Editing a nanobody against Hexamitinae eIF5A

The target is eukaryotic translation initiation factor 5A (eIF5A) from Hexamitinae, a protein that assists the ribosome in making proteins.

Target sequence: MSASGDPSYPKAAGELGKGDYIVIQDKFPCKISEYSSSKTGKHGHAKASITAIDIFTGKKYEDSCPTSHNVNCPHVFTFNYQMTSYDDEYIQYIDDAGIEGEIQRPTFPEGLDTQLVEAFETAMNDSINIVITVQTAMGTCQVMSFRTDRN

Its site combines strands bearing aromatic, aliphatic and acidic side chains with a stretch near the N terminus and a glycine-containing turn. The binder is a nanobody with three variable loops, CDR1 to CDR3.

Starting binder sequence: QVQLVESGGGLVQAGGSLRLSCAASGFISINNLMGWYRQAPGKEREFVAAINYDGAMRYYADSVKGRFTISRDNAKNTVYLQMNSLKPEDTAVYYCAVMRYRGGGSTFEVDYWGQGTQVTVSS

The predicted pose of the binder on its target:
């Protein structure tokens, strides 16, 4: 496979910080919520202490490693789409290029799905668009948030 | 090396249904999508549908939305295209594709093509 098809890429733990992404247990794309490092000598034995939250499930992981240690980082893609409709299982959308699509209704964060559908129903009455934010990483894809956008 | 083998094409009357299958062999990254393109005689190959690895996200050309459904079975490394309410305009060779996102958007770059399967819709 081409290099652009790889699910992750290596990076030194010392180059990471809060808000960056890390792969936990070779499987889980996470966003770093807490990051600290401490030095214990002159020769780079600093250790990174990392708290990371799975992007798609919200599960918390804590890890530590030398700052010189390479960890895997996920390729994270973010898309913004105009929501056009929904059904029992899917949210329908259209992108800037005119490609129509659908994505399963989100299961995380708690309450997002309900808020999204309620916002969409309200928006239909008021000439307001709903723009969903979708992230994909390591083969998983989910609606992560949404915003209103006036015409 | 990735090989894609389409099946399920054939002749069907307008309003009818067909289900295409595409079995993949070889390694396919979880960052890849699988999907379908089609090519009618004398026309350029056009996008039909795509699905991401976990099946949560699906893309459709405007001309097929609501009539075609893409799905996949990762245990069998197979993608399916259920084609309902077929029209003569759907007549084409349908190609399975393995693709990736281009430039971080929903536009795709195809890494591997199948051999194609003929779908003919008669009126």
């Amino acid at each position: 496979m081409s290099a652009s098809g790889d699910p992750s890429y290596p990076k030194a733990a010392g180059e990471l910080g809060k808000g960056d992404y890390i792969v936990i247990q070779d499987k889980f794309p996470c966003k770093i919520s807490e990051y600290s490092s401490s030095k214990t000598g002159k020769h780079g034995h600093a250790k990174a202490s990392i708290t990371a939250i799975d992007i798609f499930t919200g599960k918390k992981y804590e890890d530590s490693c030398p700052t010189s240690h390479n960890v895997n980082c996920p390729h994270v893609f973010t898309f913004n789409y105009q929501m056009t409709s929904y059904d029992d299982e899917y949210i329908q959308y259209i992108d800037d290029a005119g490609i129509e699509g659908e994505i399963q209704r989100p299961t995380f964060p708690e309450g997002l799905d309900t808020q999204l559908v309620e916002a969409f129903e309200t928006a239909m009455n008021d000439s307001i668009n709903i723009v969903i934010t979708v992230q994909t990483a390591m083969g998983t894809c989910q609606v992560m948030s949404f915003r209103t956008d006036r015409n | 090396q990735v090989q894609l083998v389409e099946s399920g094409g054939g002749l069907v009357q307008a309003g009818g249904s067909l289900r295409l299958s595409c079995a993949a062999s070889g390694f396919i990254s979880i960052n890849n999508l699988m999907g379908w393109y089609r090519q009618a005689p004398g026309k350029e190959r056009e996008f039909v549908a795509a699905i991401n690895y976990d099946g949560a996200m699906r893309y459709y050309a405007d001309s097929v939305k609501g009539r075609f459904t893409i799905s996949r079975d990762n245990a069998k490394n197979t993608v399916y295209l259920q084609m309902n309410s077929l029209k003569p305009e759907d007549t084409a060779v349908y190609y399975c594709a393995v693709m990736r996102y281009r430039g971080g958007g929903s536009t795709f770059e195809v890494d591997y093509w199948g051999q194609g399967t003929q779908v003919t819709v008669s009126s």

Residues are numbered sequentially along each chain, without an antibody numbering scheme. Every structure and effect described here comes from a computer prediction of the interface, and none is measured. Each candidate is made from the running best and compared with it. Edits are always in the binder.

Q: In CDR3, Y101 lies against target F79 and T136. What does Y101W do?

A: Computed binding goes up, and this candidate becomes the running best. Tryptophan keeps both neighbours and reaches target C141, although binder R100 loses target S4. The larger ring probably covers this mostly nonpolar patch more fully.

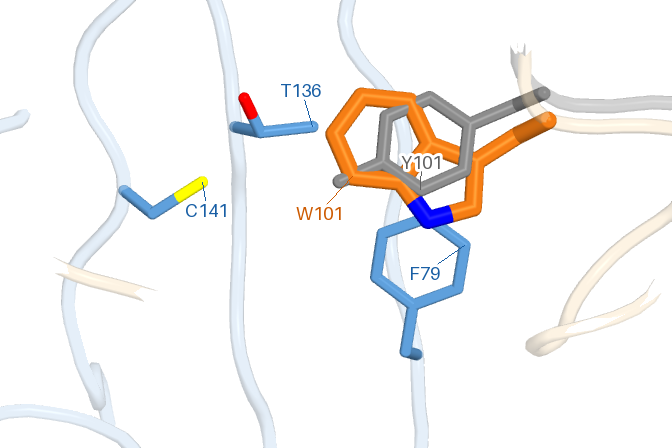
Y101W beside target F79, T136 and C141, with the old side chain gray, the new one orange and the target blue. These views use one predicted model apiece and draw its polar contacts as dashes; the text goes by what most predictions agree on, which may be fewer bonds.

Q: D54 in CDR2 rests on target G139 and T140 and hydrogen-bonds to the backbone at G139 and C141. What happens with D54T?

A: Computed binding goes down. Threonine retains only a hydrogen bond to the G139 backbone, and binder N52 also loses its hold on this turn. A branched side chain seems a poor substitute for aspartate's carboxylate here.

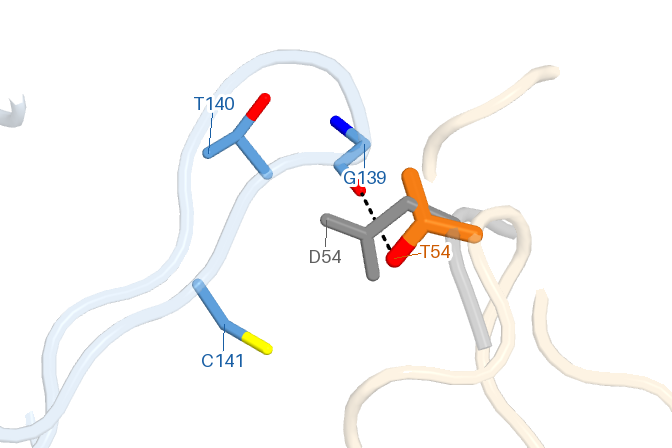
D54T beside target G139, T140 and C141.

Q: S29 in CDR1 hydrogen-bonds to the backbone of target G5, while G105 in CDR3 grazes target F79, Y81 and D95. How do S29K and G105A fare together?

A: The pair lowers computed binding. Lysine gains hydrogen bonds to target S4 and a salt bridge to D6, but alanine has no lasting contact, and binder R58 loses a hydrogen bond to target Y90. Either edit could be responsible; a new salt bridge does not guarantee a gain.

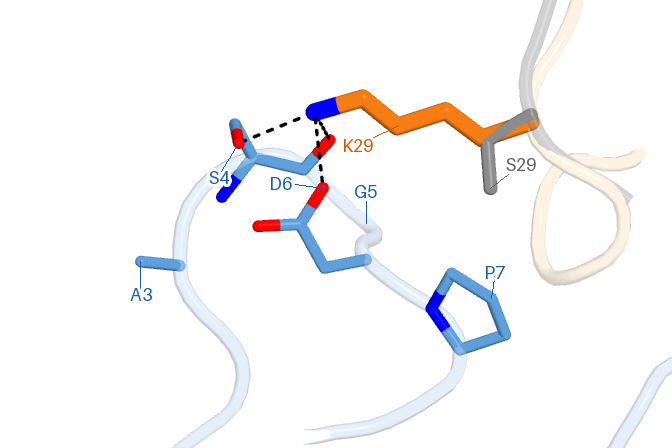
S29K beside target S4, G5 and D6.

Q: A56 in CDR2 sits against target Q104, bonded backbone to backbone, and W101 covers target F79, T136 and C141. What comes of A56I with W101Y?

A: Computed binding drops sharply, and the model cannot place the binder reliably. Since the starting design accommodates tyrosine at 101, suspicion falls on isoleucine crowding the backbone pairing, though that edit is not tested alone.

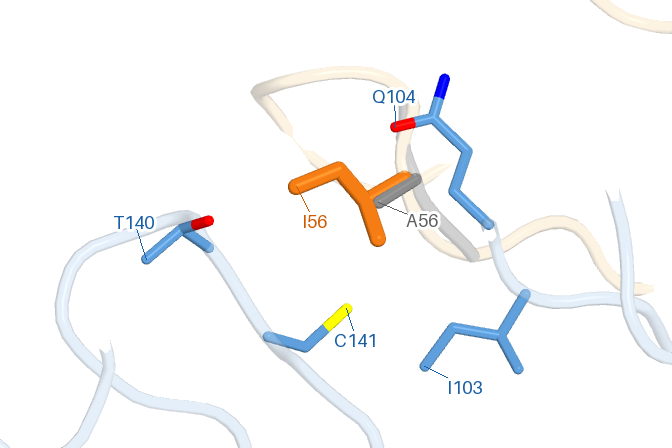
A56I with target I103, Q104, T140 and C141.

Q: In CDR1, S29 touches target G5, and I30 lies against target P7, M138 and G139. What about S29Q with I30S?

A: Up goes computed binding, and both edits join the running best. Glutamine hydrogen-bonds to target D6, while serine stays against M138 and forms a backbone bond with G139. Binder N31 gains bonds to the G5 and M138 backbones. The loop may settle better with these polar residues, but their shares cannot be separated.

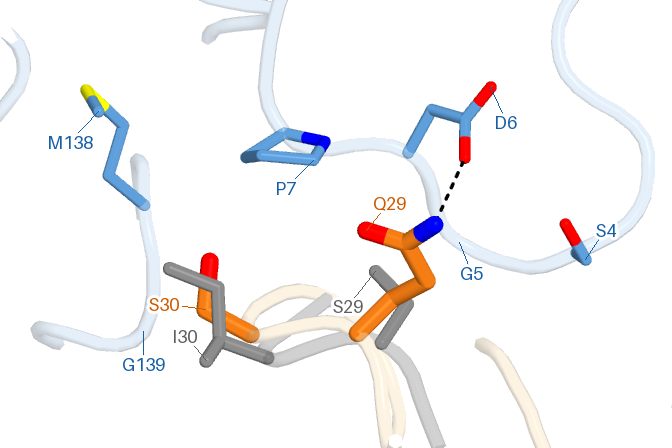
S29Q and I30S with target G5, D6, P7, M138 and G139.

Q: M57 in CDR2 reaches among target Y81, Y93, I103, V134 and C141. How does M57L compare?

A: Computed binding rises, so leucine is carried forward. It touches only Y93, I103 and C141, but the backbone of binder R58 now bonds to target Y93, and binder Y59 meets target I99. A shorter, less flexible hydrophobic side chain may seat this strand better, despite contacts lost at binder N52 and W101.

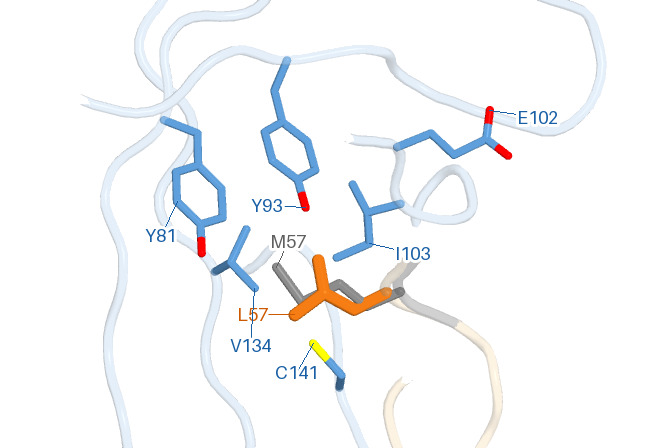
M57L among target Y81, Y93, I103, V134 and C141.

Q: G104 in CDR3 has no lasting contact with the target. Does G104S make a difference?

A: Computed binding is essentially unchanged, and the running best keeps glycine. Serine only brushes target T78 and F79, while binder S106 loses its backbone bond to target D95. This position seems peripheral.

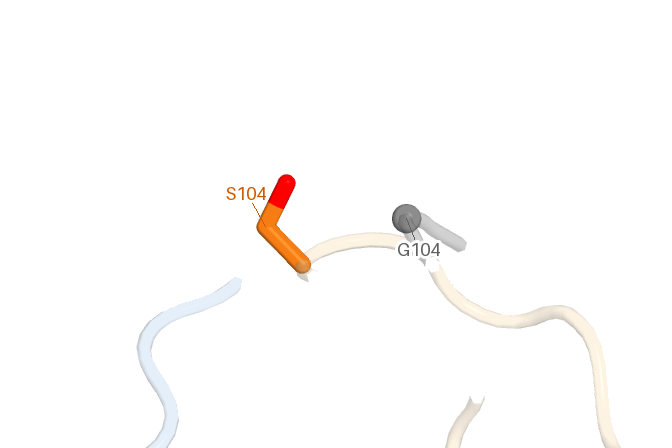
G104S, with no target residue near enough to be drawn.

Q: D54 holds the target turn from G139 to C141, and G105 skims target F79, Y81 and D95. What follows from D54E with G105E?

A: Computed binding falls steeply. E54 keeps G139 and T140 but loses the bond to C141, E105 only grazes F79, and binder L57 and R58 lose target Y93. The longer acid at 54 may overshoot, or the charge at 105 may be unwelcome near target D95.

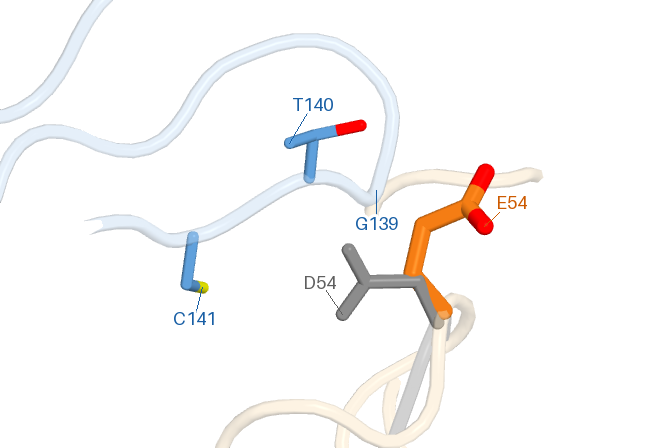
D54E beside target G139, T140 and C141.

Q: Q29 hydrogen-bonds to target D6, while A56 pairs with the backbone of target Q104 and touches C141. What is the effect of Q29S with A56G?

A: There is a large drop in computed binding. Serine trades D6 for the G5 backbone. Glycine keeps the backbone pairing but loses the packing, and binder D54 lets go of target T140 and C141. Alanine's methyl may steady CDR2, though the edit at 29 could also contribute.

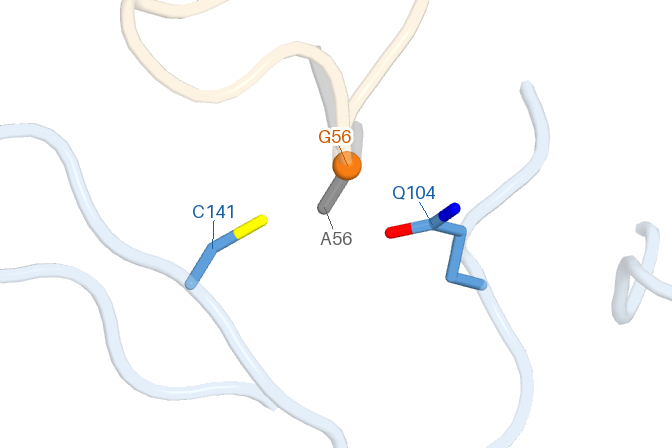
A56G beside target Q104 and C141.

Q: S30 touches target M138, and Y53 in CDR2 lies over target G139. Where do S30I and Y53W take us?

A: Computed binding goes a long way down. Isoleucine adds target P7, and tryptophan still meets only G139. Meanwhile binder Q29, N31 and R58 lose hydrogen bonds to target D6, M138 and Y93, respectively. Extra bulk at either position may disturb these polar contacts.

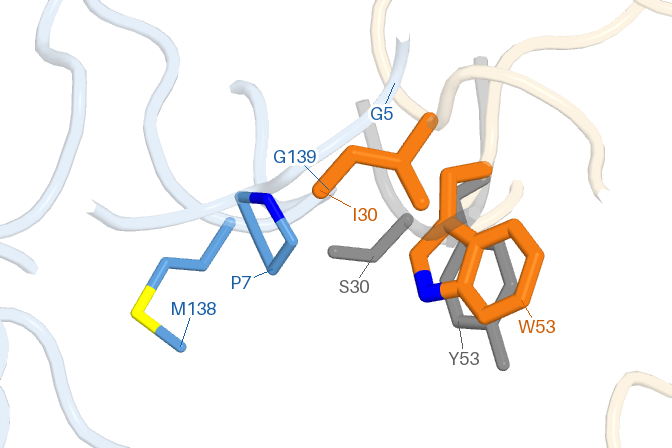
S30I and Y53W with target G5, P7, M138 and G139.

Q: Next to S30 and its contact with target M138, N31 hydrogen-bonds to the target backbone at G5, D6 and M138. What do S30N and N31Y do?

A: They send computed binding sharply down. N30 bonds to the M138 and G139 backbones, but Y31 merely rests on G5 and P7, and binder Q29 loses D6. Losing the asparagine that links two target segments is a plausible cause, although it is not isolated.

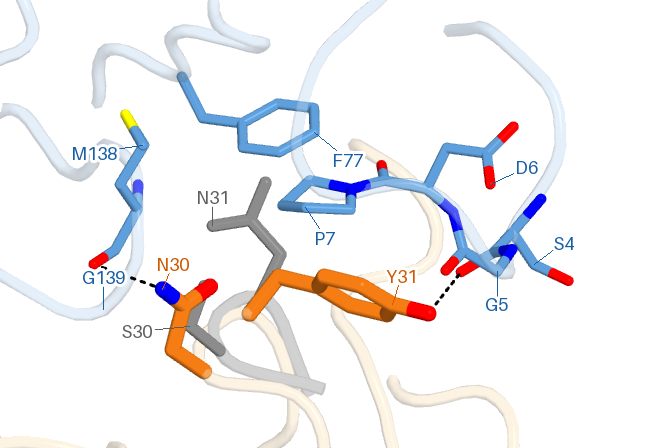
S30N and N31Y with target G5, D6, P7, M138 and G139.

Q: D54 bonds to the backbone of target G139 and C141, while S106 in CDR3 bonds to target D95 and touches I99. How does D54Y with S106T turn out?

A: Computed binding plunges, and no dependable binding position emerges. With no contacts to read, the cause is uncertain. A large ring replacing the aspartate is the more drastic change, but threonine's added methyl could matter too.

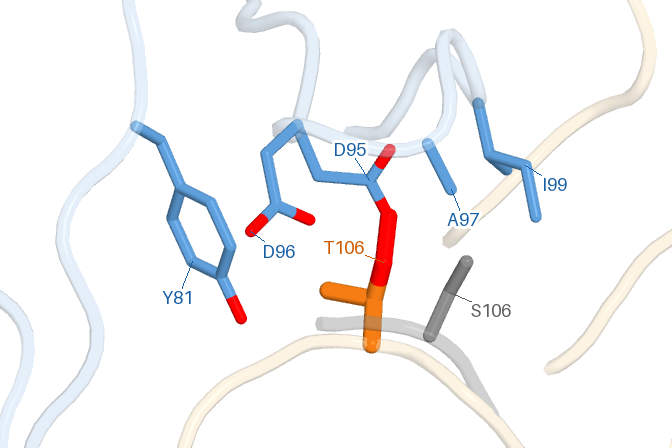
S106T near target Y81, D95 and I99.

Q: W101 now lies against target F79 and T136, and S106 holds target D95 and I99. What happens with W101F and S106G?

A: Computed binding declines steeply. Phenylalanine keeps only F79, and glycine gives up the hydrogen bonds to D95, just skimming it and I99. Both edits thin out the contacts of CDR3, so both may contribute.

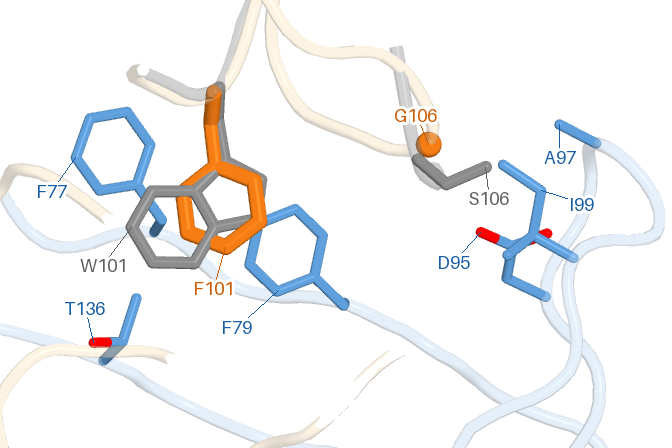
W101F and S106G with target F79, D95, I99 and T136.

Q: R58 in CDR2 forms a salt bridge with target E102, lies against and hydrogen-bonds to Y90, and bonds through its backbone to Y93 and E102. What does R58N do?

A: This single edit takes computed binding far down. The backbone bonds survive, but the salt bridge and the Y90 contacts disappear. Arginine's reach and positive charge evidently suit this pairing of an acid and an aromatic ring.

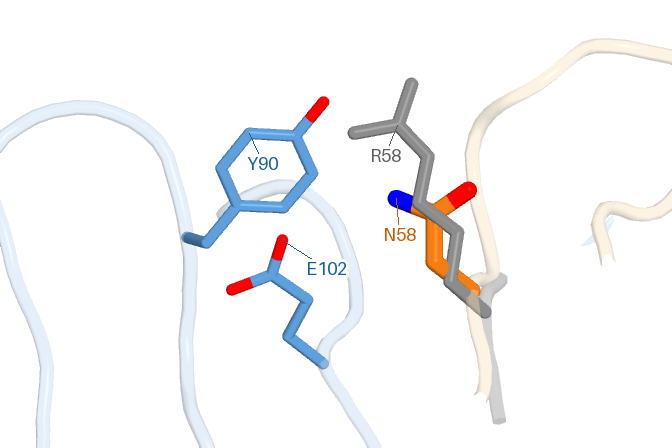
R58N beside target Y90 and E102.

Q: N52 in CDR2 makes only glancing contact with target T136, G139, T140 and C141. What is the result of N52D?

A: Computed binding goes down heavily, and the model finds no trustworthy placement. The light contacts do not explain this. Aspartate cannot donate a side-chain hydrogen bond as asparagine can, and its charge may be poorly tolerated near binder D54.

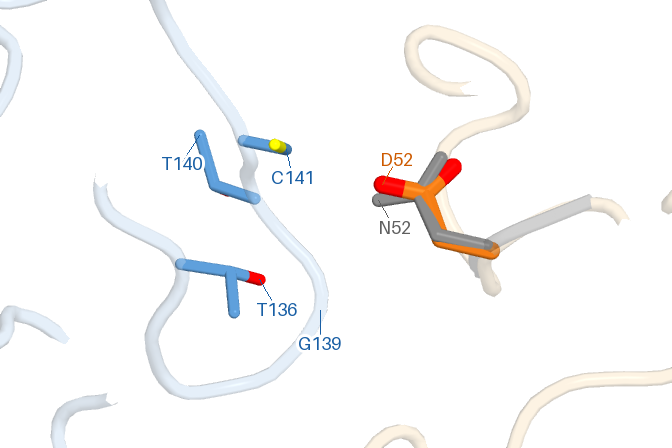
N52D laid onto the earlier design's pose, near target T136, G139, T140 and C141.

Q: R100 in CDR3 hydrogen-bonds to the backbone of target S2 and lies along A3 and S4. How does R100Q fare?

A: Computed binding slips down. Glutamine keeps only S4, and binder Y59 loses target I99. The shorter side chain probably cannot reach as far along the target's N terminus.

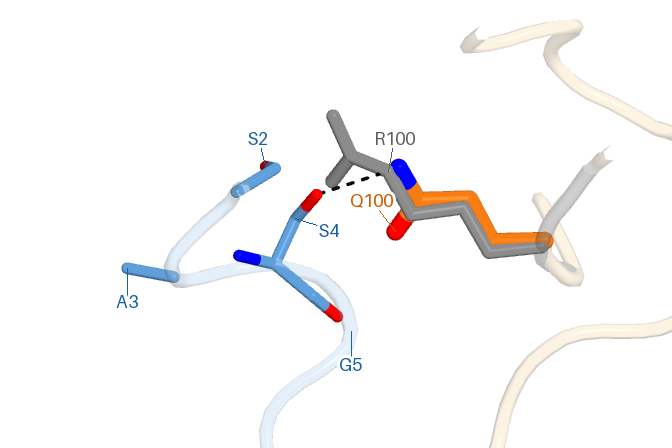
R100Q beside target S2, A3 and S4.

Q: Y53 lies over target G139. What changes with Y53H?

A: Computed binding decreases. Histidine still touches G139, while binder L57 loses target Y93, so the local contacts explain little. Tyrosine may simply be a good size and shape for covering this flat stretch of backbone.

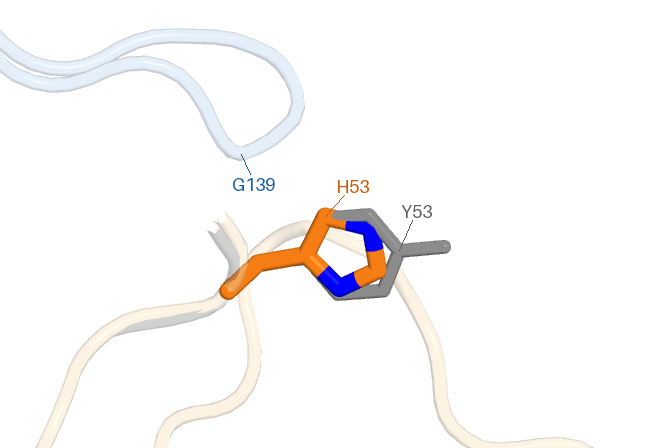
Y53H beside target G139.

Q: Y59 in CDR2 hydrogen-bonds to target Y81 and touches I99, while R102 in CDR3 has no lasting target contact. What do Y59H and R102A bring?

A: Computed binding goes up, and this candidate becomes the running best. Histidine keeps I99 and now rests on and hydrogen-bonds to target Y93, while the backbone of binder G105 takes up Y81. Binder R58 and S106 give up some hydrogen bonds, and A102 stays out of contact. The smaller ring may fit better here, but an indirect effect of removing arginine remains possible.

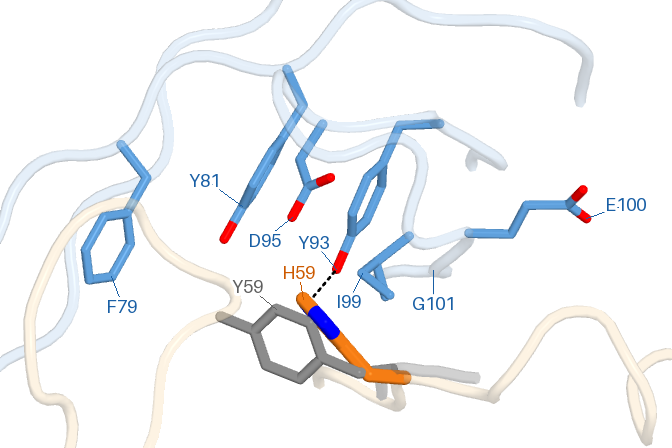
Y59H among target Y81, Y93, D95 and I99.

That candidate is the best overall, carrying S29Q, I30S, M57L, Y59H, Y101W and R102A. Its interface is predicted with confidence, and its computed binding is far above that of the starting design.

Final binder sequence: QVQLVESGGGLVQAGGSLRLSCAASGFIQSNNLMGWYRQAPGKEREFVAAINYDGALRHYADSVKGRFTISRDNAKNTVYLQMNSLKPEDTAVYYCAVMRWAGGGSTFEVDYWGQGTQVTVSS

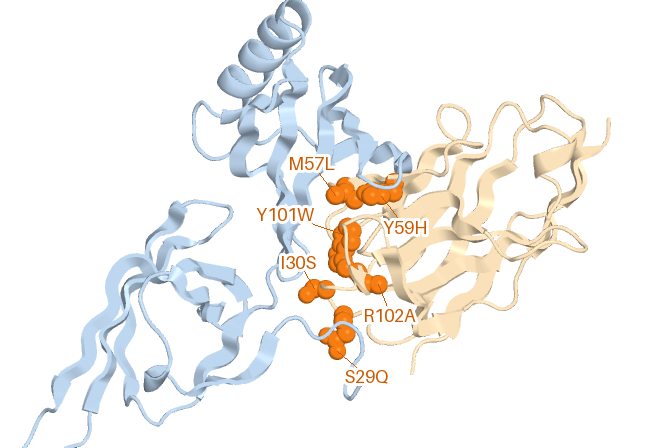
The final complex, with the target pale blue, the binder pale orange and the side chains that differ from the start as orange spheres.

What, then, does this target want? The predictions favor a binder anchored by CDR2, pairing backbone to backbone with target E100, E102 and Q104. They favor arginine at binder 58 for target E102 and Y90, leucine at 57 for Y93, I103 and C141, and N52, Y53 and D54 around the G139 turn. In CDR3, they favor tryptophan at 101 over target F79 and arginine at 100 near the N terminus.

On the weaker evidence of paired edits, they favor polar Q29, S30 and N31 against target G5, D6 and M138, alanine at 56, histidine at 59, glycine at 105, and serine at 106 for target D95. They argue against an acid at 52, shorter neutral residues at 58 or 100, and replacing Y53 or D54. Extra bulk or charge that displaces hydrogen bonds to the target backbone is likewise best avoided.